The target is a HIT-like protein from Bacillota. The site addressed here takes in its N-terminal strand and neighboring helices, where hydrophobic side chains lie among charged ones. The binder is a 66-residue minibinder that presents a β-sheet to this surface.

Target sequence: MCLICDNQLFHGYTLFLYKHHGDKTELFHLDPTERAKFLEEMTIVAEAVSRAFGAEKINYELLGMGDAHLHWHLLPRVNGDIENYGNNGRGPVWWYPMEKMYSDDNKPSEEQLADMKSRLLE

Starting binder sequence: SNEMLVTVGENGVMLLADKKKDGTYDIAVKDRKKPNERKIFKTLDDALAFAKSKGADEKEVKDFLQ

Here is the predicted structure of the unmutated complex.
């Protein structure tokens, strides 16, 4: 399952979730065909998001210390997107203060979601 | 909801789905081989039938939209 999530601090921020719940919580738990499909599908979404939202880089995070379920964070980055963090925001996104990261101000409106859908369709 | 489902098939067909505040379902499909489609449905069942007809996993779409 892939979601344009309810946090849009980084415009186009996307969660890409492994579709099966269970004991497969590491990439090496997936058989090679399933792992290749998981990576390929994530890559297709990352490219679409990069084009739609003008990312200079995608930051990819696959962590799991909070939620062990396999899920990619796709973080579209542009220069100046976060202030006063690392050298012009060049530090790891995971260390950015959670209060600022998940502020209610970052939640997309219905109109913003419609615009994002239009961009992804182009 | 403040989220949108994005699902991608093996051939790069992209389905975009969300439930609007008025209770309708906004479903769009990007297929590189065909014109894009975007439709509004009044019922979940009609939205799911359309999504299934485009190759989406009905359970995934239902679990997100309900």
């Amino acid at each position: 399952m892939c979601l344009i999530c309810d946090n849009q601090l980084f415009h186009g921020y996307t969660l890409f979730l492994y579709k099966h719940h269970g004991d497969k919580t590491e990439l090496f738990h997936l058989d090679p065909t399933e792992r290749a499909k998981f990576l390929e599908e994530m890559t297709i979404v990352a490219e679409a998001v990069s084009r739609a939202f003008g990312a200079e880089k995608i930051n990819y995070e696959l962590l799991g210390m909070g939620d062990a379920h396999l899920h990619w964070h796709l973080l579209p980055r542009v220069n100046g997107d976060i202030e006063n963090y690392g050298n012009n925001g060049r530090g790891p996104v995971w260390w950015y203060p959670m209060e600022k990261m998940y502020s209610d101000d970052n939640k997309p409106s219905e109109e913003q979601l419609a615009d994002m859908k239009s961009r992804l369709l182009e | 909801s403040n989220e949108m489902l994005v699902t991608v098939g093996e051939n790069g067909v992209m389905l975009l789905a969300d439930k609007k505040k008025d209770g309708t379902y906004d479903i769009a499909v990007k297929d590189r081989k065909k014109p894009n489609e975007r439709k509004i449905f009044k019922t979940l069942d009609d939205a799911l039938a359309f999504a299934k007809s485009k190759g989406a996993d009905e359970k995934e779409v239902k679990d997100f939209l309900q």

All structures described are computed, and every effect on binding is inferred from those models, with nothing measured. Each round modifies the current lead, the best design so far, and is compared with it.

Round 1 tests D18W in the binder's second strand, where Asp18 forms a salt bridge with target Lys117. The substitution is predicted to be harmful. Tryptophan lies against target Glu110, Leu113 and Ala114, but this added surface apparently does not make up for the lost charge pair.

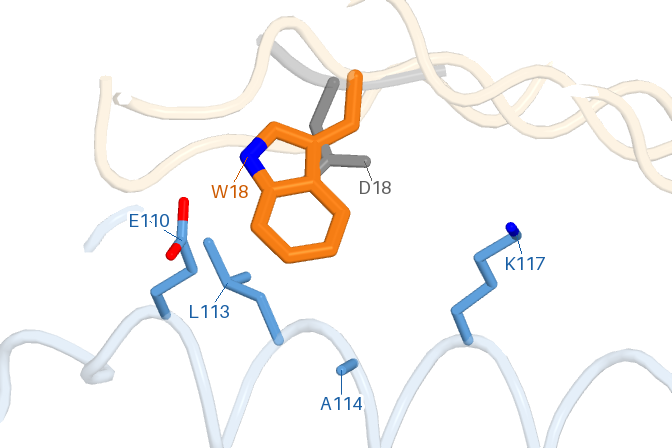
D18W beside target Glu110, Leu113, Ala114 and Lys117, with the old side chain gray, the new one orange and target residues blue. The close-ups each come from a single predicted structure, whose polar contacts are dashed; the text goes by what most predictions agree on, which may be fewer bonds.

Round 2 combines E3Y/V6Y/A28W. In the binder's first strand, Glu3 contacts target Cys5 and the like-charged Asp6, and Val6 pairs its backbone with target Cys2. In the third strand, Ala28 rests on target Lys117 and Leu121. The variant comes out behind in the prediction. Tyr3 now meets target Leu3, Tyr6 meets Cys2 and Val45, and Trp28 keeps only Leu121. The binder shifts, losing the backbone hydrogen bonds from its residues 4 and 6 to target Ile4 and Cys2. The added bulk may disturb strand pairing, though no single substitution can be blamed.

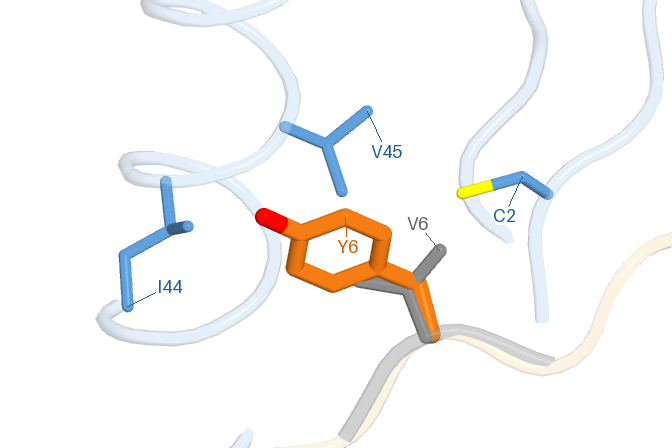
V6Y near target Cys2, Ile44 and Val45, with the old binder superposed on the new pose.

Round 3 makes E60L in the binder's second helix, where Glu60 touches target Met1 and hydrogen-bonds to its backbone. Predicted binding is essentially unchanged, and the lead stays. Leucine keeps the contact without the hydrogen bond, which suggests that the bond contributes little.

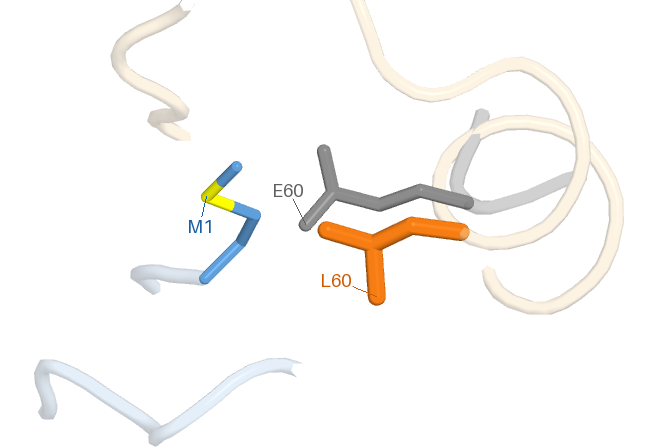
E60L next to target Met1.

Round 4 introduces S1H at the binder's N-terminus, where Ser1 has no consistent contact with the target. Predicted binding is reduced. Histidine only grazes target Leu113, and the contacts offer no clear explanation.

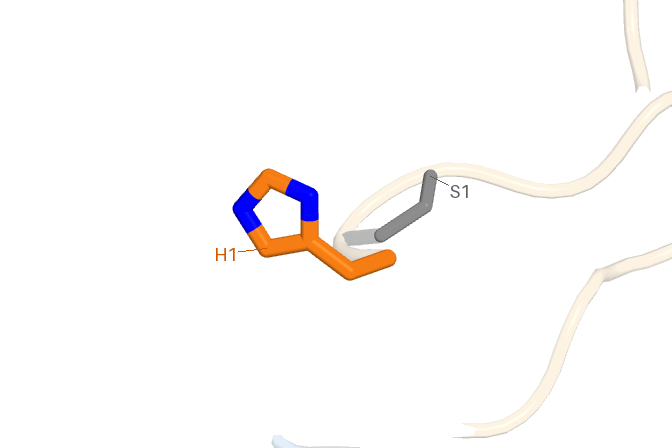
S1H, with no target residue close enough to be drawn.

In round 5, E3R reverses the charge of binder Glu3, which sits against target Cys5 and the acidic Asp6. The change is predicted to be harmless but brings no gain, so it is not kept. Arginine brushes target Leu3, Ile4, Asp6 and Leu113 without forming a salt bridge. Any relief of repulsion may be offset by looser packing.

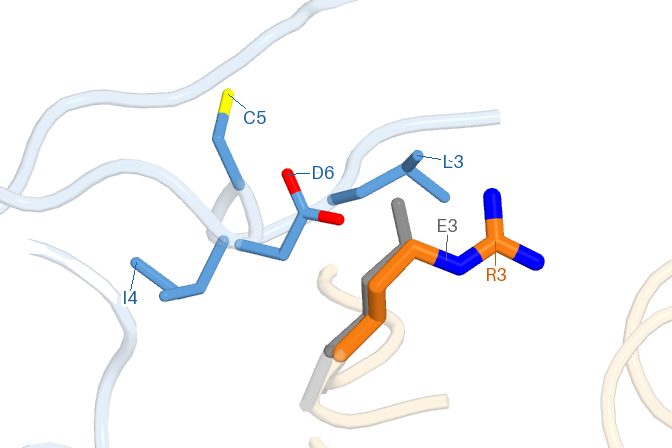
E3R among target Leu3, Ile4, Cys5 and Asp6.

Round 6 examines E60D, shortening the binder side chain that reaches the backbone of target Met1. The variant comes out about level in the prediction and is set aside. Aspartate makes only glancing contact with target Met1 and Lys19, while binder Asp57 gains a salt bridge to Lys19. With leucine also tolerated, position 60 appears undemanding.

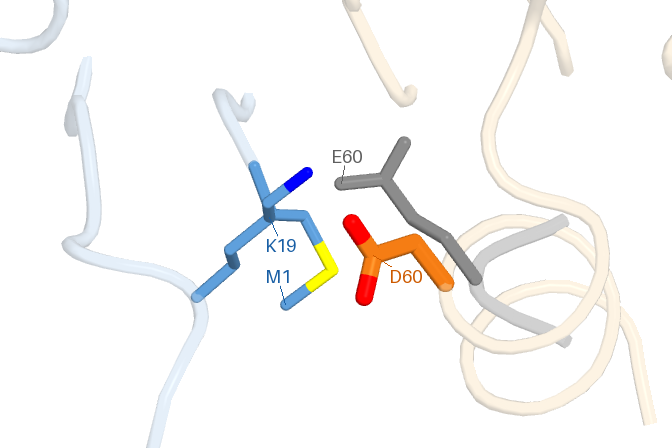
E60D near target Met1 and Lys19.

Round 7 places G9L in the binder's first strand, at a glycine with no regular target contact. Predicted binding is improved, and the variant becomes the current lead. Leucine makes no lasting contact either, but the binder settles differently. Its Asn2 leaves target Pro108 and hydrogen-bonds to the backbone of Ile4, and its Ser1 backbone bonds to target Lys117. The benefit is probably indirect, perhaps because replacing a flexible glycine restrains the strand.

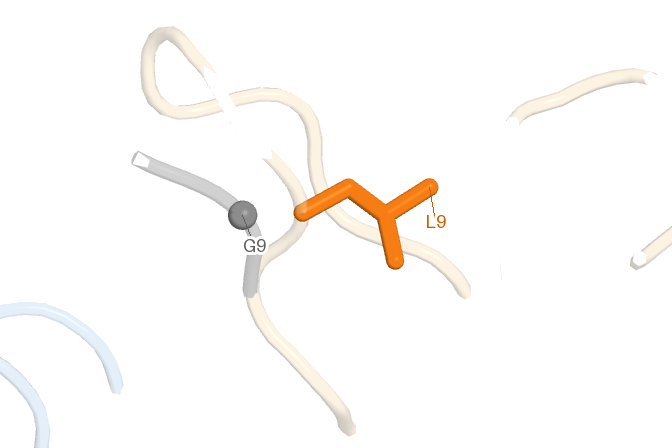
G9L with the old binder superposed on the new pose and no target residue near enough to show.

Round 8 applies D18E to the binder aspartate that lies against target Lys117 and forms a salt bridge with it. Predicted binding is sharply reduced. Glutamate keeps both interactions, and new ones appear from binder Thr7 to target Lys37 and from binder Lys21 to target Glu110. However, binder Asn2 loses its backbone pairing with target Ile4, and binder Leu16 leaves target Leu120. Since tryptophan also fared worse, the short reach of aspartate may matter as well as its charge.

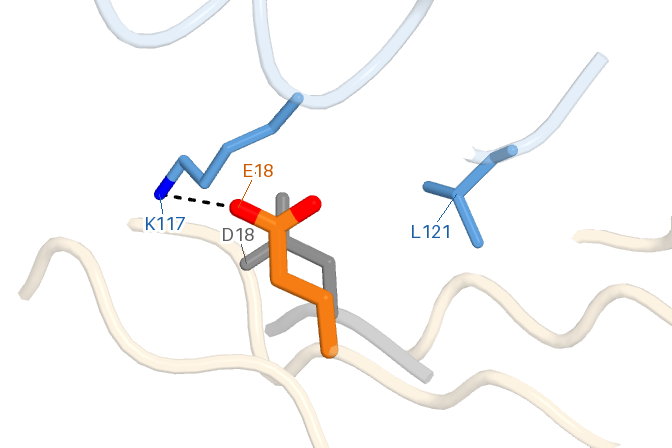
D18E beside target Lys117 and Leu121.

Round 9 joins T7L/M14L/D63E. Binder Thr7 lightly touches target Glu41, Met14 in the second strand rests on target Ile44, and Asp63 in the second helix has no stable contact. The set is predicted to be helpful and is carried forward on top of G9L. Leu14 keeps the hydrophobic contact with Ile44, Leu7 and Glu63 do not engage the target, and binder Val6 loses target Val45. These contacts do not explain the gain, and none of the substitutions can be credited alone.

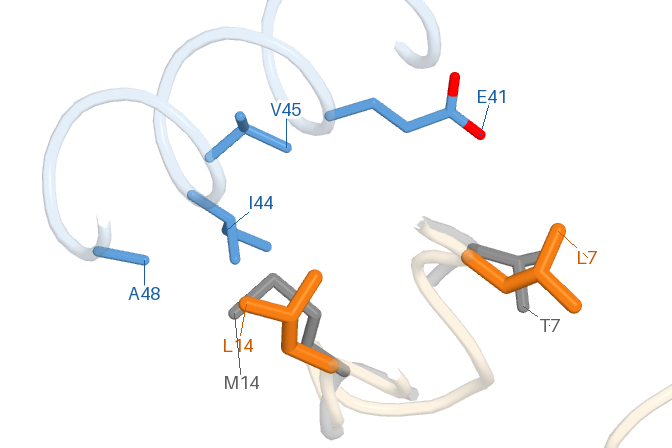
M14L and T7L with target Glu41, Ile44, Val45 and Ala48.

Round 10 tests K30Y in the binder's third strand, where Lys30 hydrogen-bonds to the backbone of target Leu120 and Glu122. The variant falls far behind in the prediction. Tyrosine loses both bonds and only skims target Ile44 and Arg51. A flexible, positively charged side chain probably suits the exposed backbone oxygens at the end of the target's last helix much better than a rigid ring.

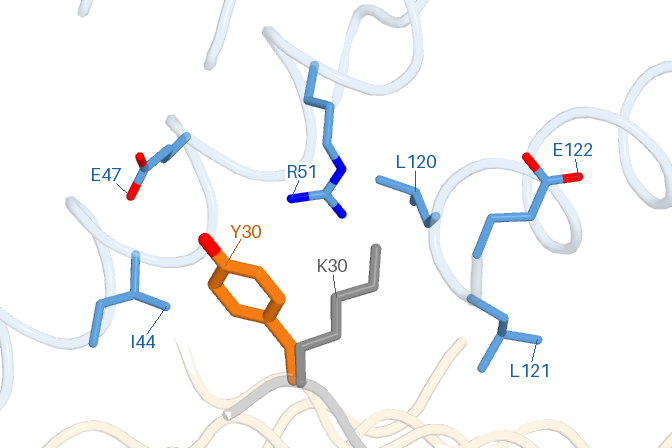
K30Y amid target Ile44, Glu47, Arg51, Leu120, Leu121 and Glu122.

Round 11 brings together L16F/D26N/A28D on the face of the binder's sheet. Leu16 contacts target Leu120, while Asp26 and Ala28 both contact target Leu121. The combination is predicted to be very harmful. Phe16 spreads across target Lys117, Leu120 and Leu121, Asn26 hardly reaches Lys117, and Asp28 forms a salt bridge with it. Meanwhile, binder Ser1 and Asn2 lose their hydrogen bonds to target Lys117 and Ile4. Crowding, or a charge placed against Leu121, could be responsible, but the effects cannot be separated.

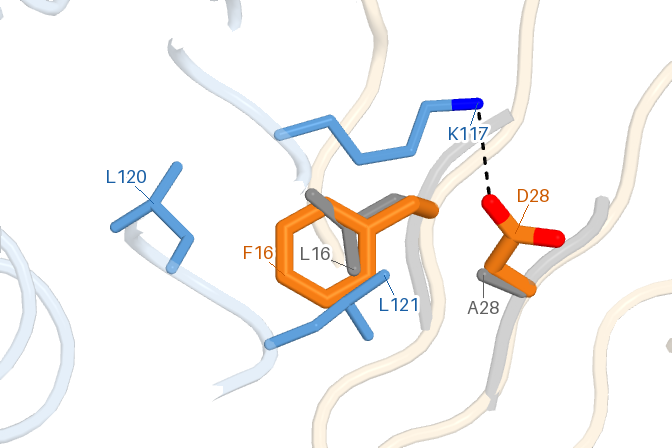
L16F and A28D against target Lys117, Leu120 and Leu121, with the old binder superposed on the new pose.

Round 12 makes N2Y/E3K/D26L. Binder Asn2 hydrogen-bonds to the backbone of target Ile4 and touches Leu113, binder Glu3 contacts target Leu3 and bonds through its backbone to Lys117, and binder Asp26 lies on target Leu121. Predicted binding is greatly reduced. Tyr2 pairs with target Cys5 instead and contacts Asp6, Pro108 and Leu113, Lys3 moves onto Ile4, and Leu26 stays on Leu121. Binder Met4 loses its backbone bond to target Cys2, and binder Arg38 its bond to target Ser118. The combined changes seem to pull the paired strands out of register.

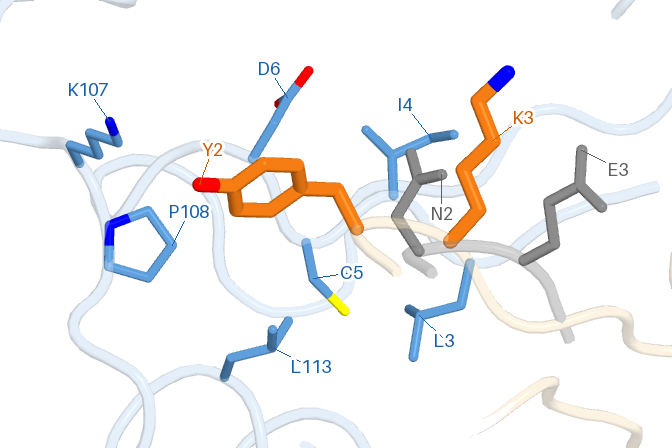
N2Y and E3K near target Leu3, Ile4, Cys5, Asp6, Pro108 and Leu113.

Round 13 introduces V8E in the binder's first strand, where Val8 sits against target Glu41 and Ile44. The variant comes out ahead in the prediction and takes over as the current lead. Glutamate forms a salt bridge with target Lys37, which probably outweighs its closeness to the like-charged Glu41. Binder Val6 also gains contact with target Phe16, although binder Leu16 loses target Leu120.

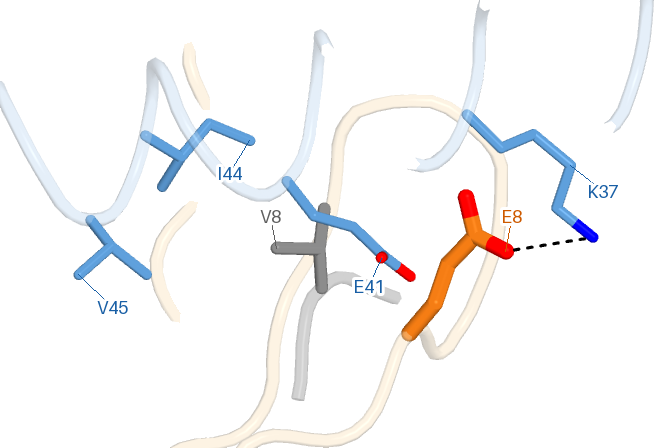
V8E with target Lys37, Glu41, Ile44 and Val45.

Round 14 examines I27D in the binder's third strand, where Ile27 has only marginal contact with target Leu121. The substitution is predicted to be severely harmful, and the model yields no reliable placement of the binder. Side chains alternate along a strand and both neighbors face the target, so Ile27 probably points into the binder's core. A buried charge there could destabilize the fold.

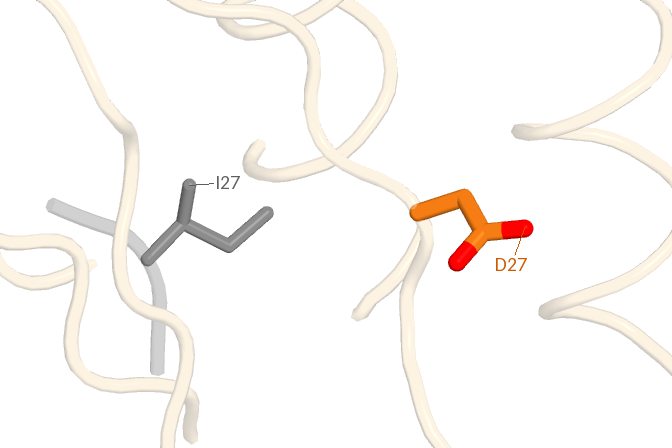
I27D with the variant superposed on the earlier design's pose and no target residue close enough to show.

Round 15 combines L7V/E8L/L14P. Binder Leu7 grazes target Lys19, Glu8 holds the salt bridge to target Lys37, and Leu14 lies against target Glu41 and Ile44. Predicted binding is reduced. Val7 just reaches Glu41, Leu8 contacts Lys37, Glu40, Glu41 and Ile44 but cannot pair charges, and Pro14 keeps only Ile44. The salt bridge from binder Arg32 to target Glu40 also disappears. The lost charge pairs and a proline within a strand are plausible causes, though neither is isolated here.

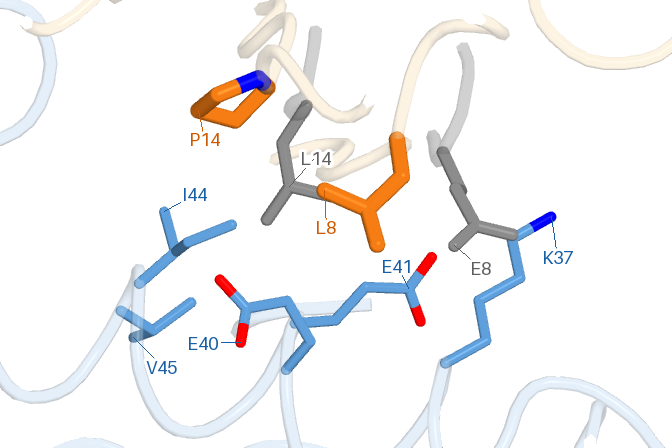
E8L and L14P facing target Lys37, Glu40, Glu41, Ile44 and Val45.

Round 16 applies V6R to the binder valine nestled against target Met1, Cys2 and Phe16. The change is predicted to be harmful. Arginine retains those contacts and adds a salt bridge to target Glu41 and a hydrogen bond to the backbone of target Leu17, while binder Met4 loses target Leu121. The new bonds may not repay the cost of fitting a long, charged side chain here. A preference for a compact residue would also fit the earlier variant containing Tyr6.

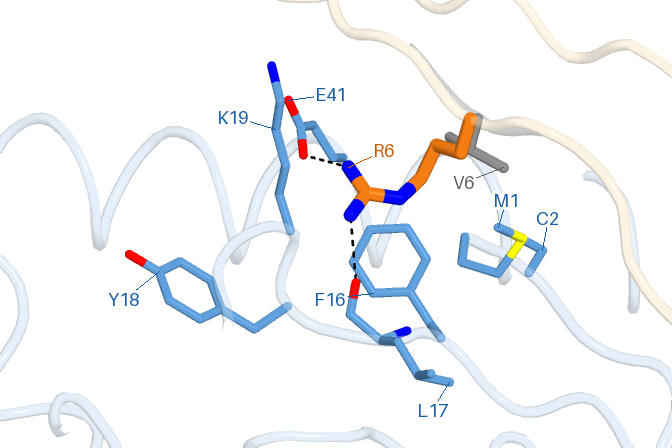
V6R among target Met1, Cys2, Phe16, Leu17, Tyr18, Lys19 and Glu41.

Round 17 tests E8P, replacing the binder glutamate that contacts target Glu41 and pairs with Lys37. The variant comes out behind in the prediction. Proline touches only Glu41 and has no backbone NH to support the strand. Valine, leucine and proline all lack the charge at this position, which is consistent with a useful role for the salt bridge.

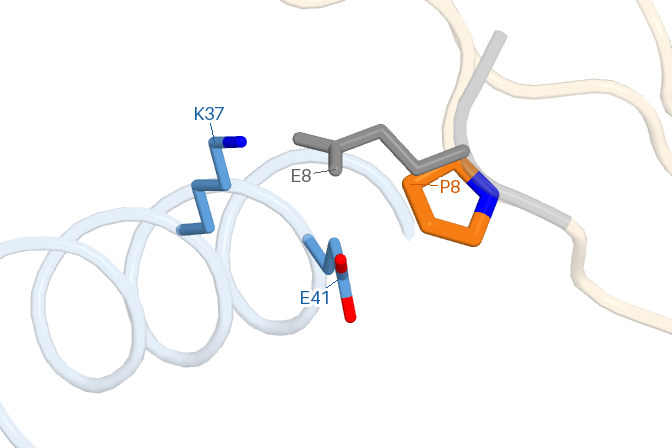
E8P beside target Lys37 and Glu41.

The best design overall is the lead from round 13, which carries T7L/V8E/G9L/M14L/D63E. Its modelled interface is confident, and its predicted binding is greatly improved over the start.

Final binder sequence: SNEMLVLELENGVLLLADKKKDGTYDIAVKDRKKPNERKIFKTLDDALAFAKSKGADEKEVKEFLQ

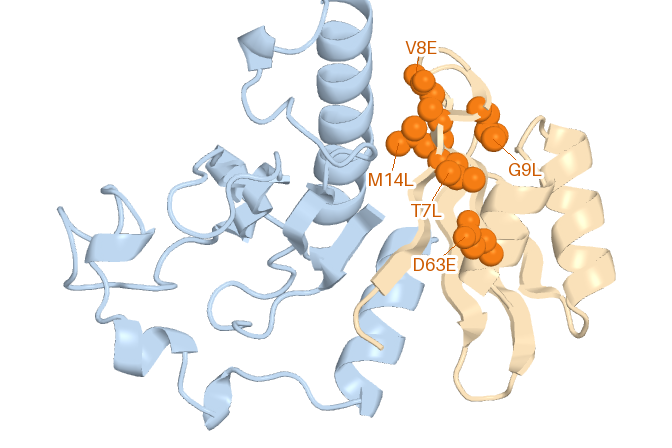
The whole final complex, with the target pale blue, the binder pale orange and the side chains that differ from the start as orange spheres.

The predictions favor a binder that pairs its backbone with the target's N-terminal strand, through binder Asn2 to target Ile4 and binder Met4 to target Cys2. Beside this pairing they favor nonpolar side chains of modest size: binder Val6 against target Met1, Cys2 and Phe16, Leu14 against target Ile44, and Met4, Leu16 and Ala28 around target Leu121. Leucine at binder position 9 appears to help without touching the target.

Around this center, the models prefer precisely placed charges. Binder position 8 suits a glutamate for target Lys37, position 18 a short aspartate for target Lys117, and position 30 a lysine for the backbone of target Leu120 and Glu122. Binder Arg32 adds salt bridges to target Glu40 and Glu47, and Asn36 and Arg38 hydrogen-bond to the target's C-terminal end, although none of these three was varied. Binder position 60 tolerates both alternatives tried, and position 3 tolerates arginine.

The predictions argue against larger side chains at binder positions 6 and 18, an aromatic ring at 30, a charge at the probably buried position 27, and proline in the contacting strands. Extra contacts, even salt bridges, bring no predicted benefit in the variants that also disrupt the strand pairing.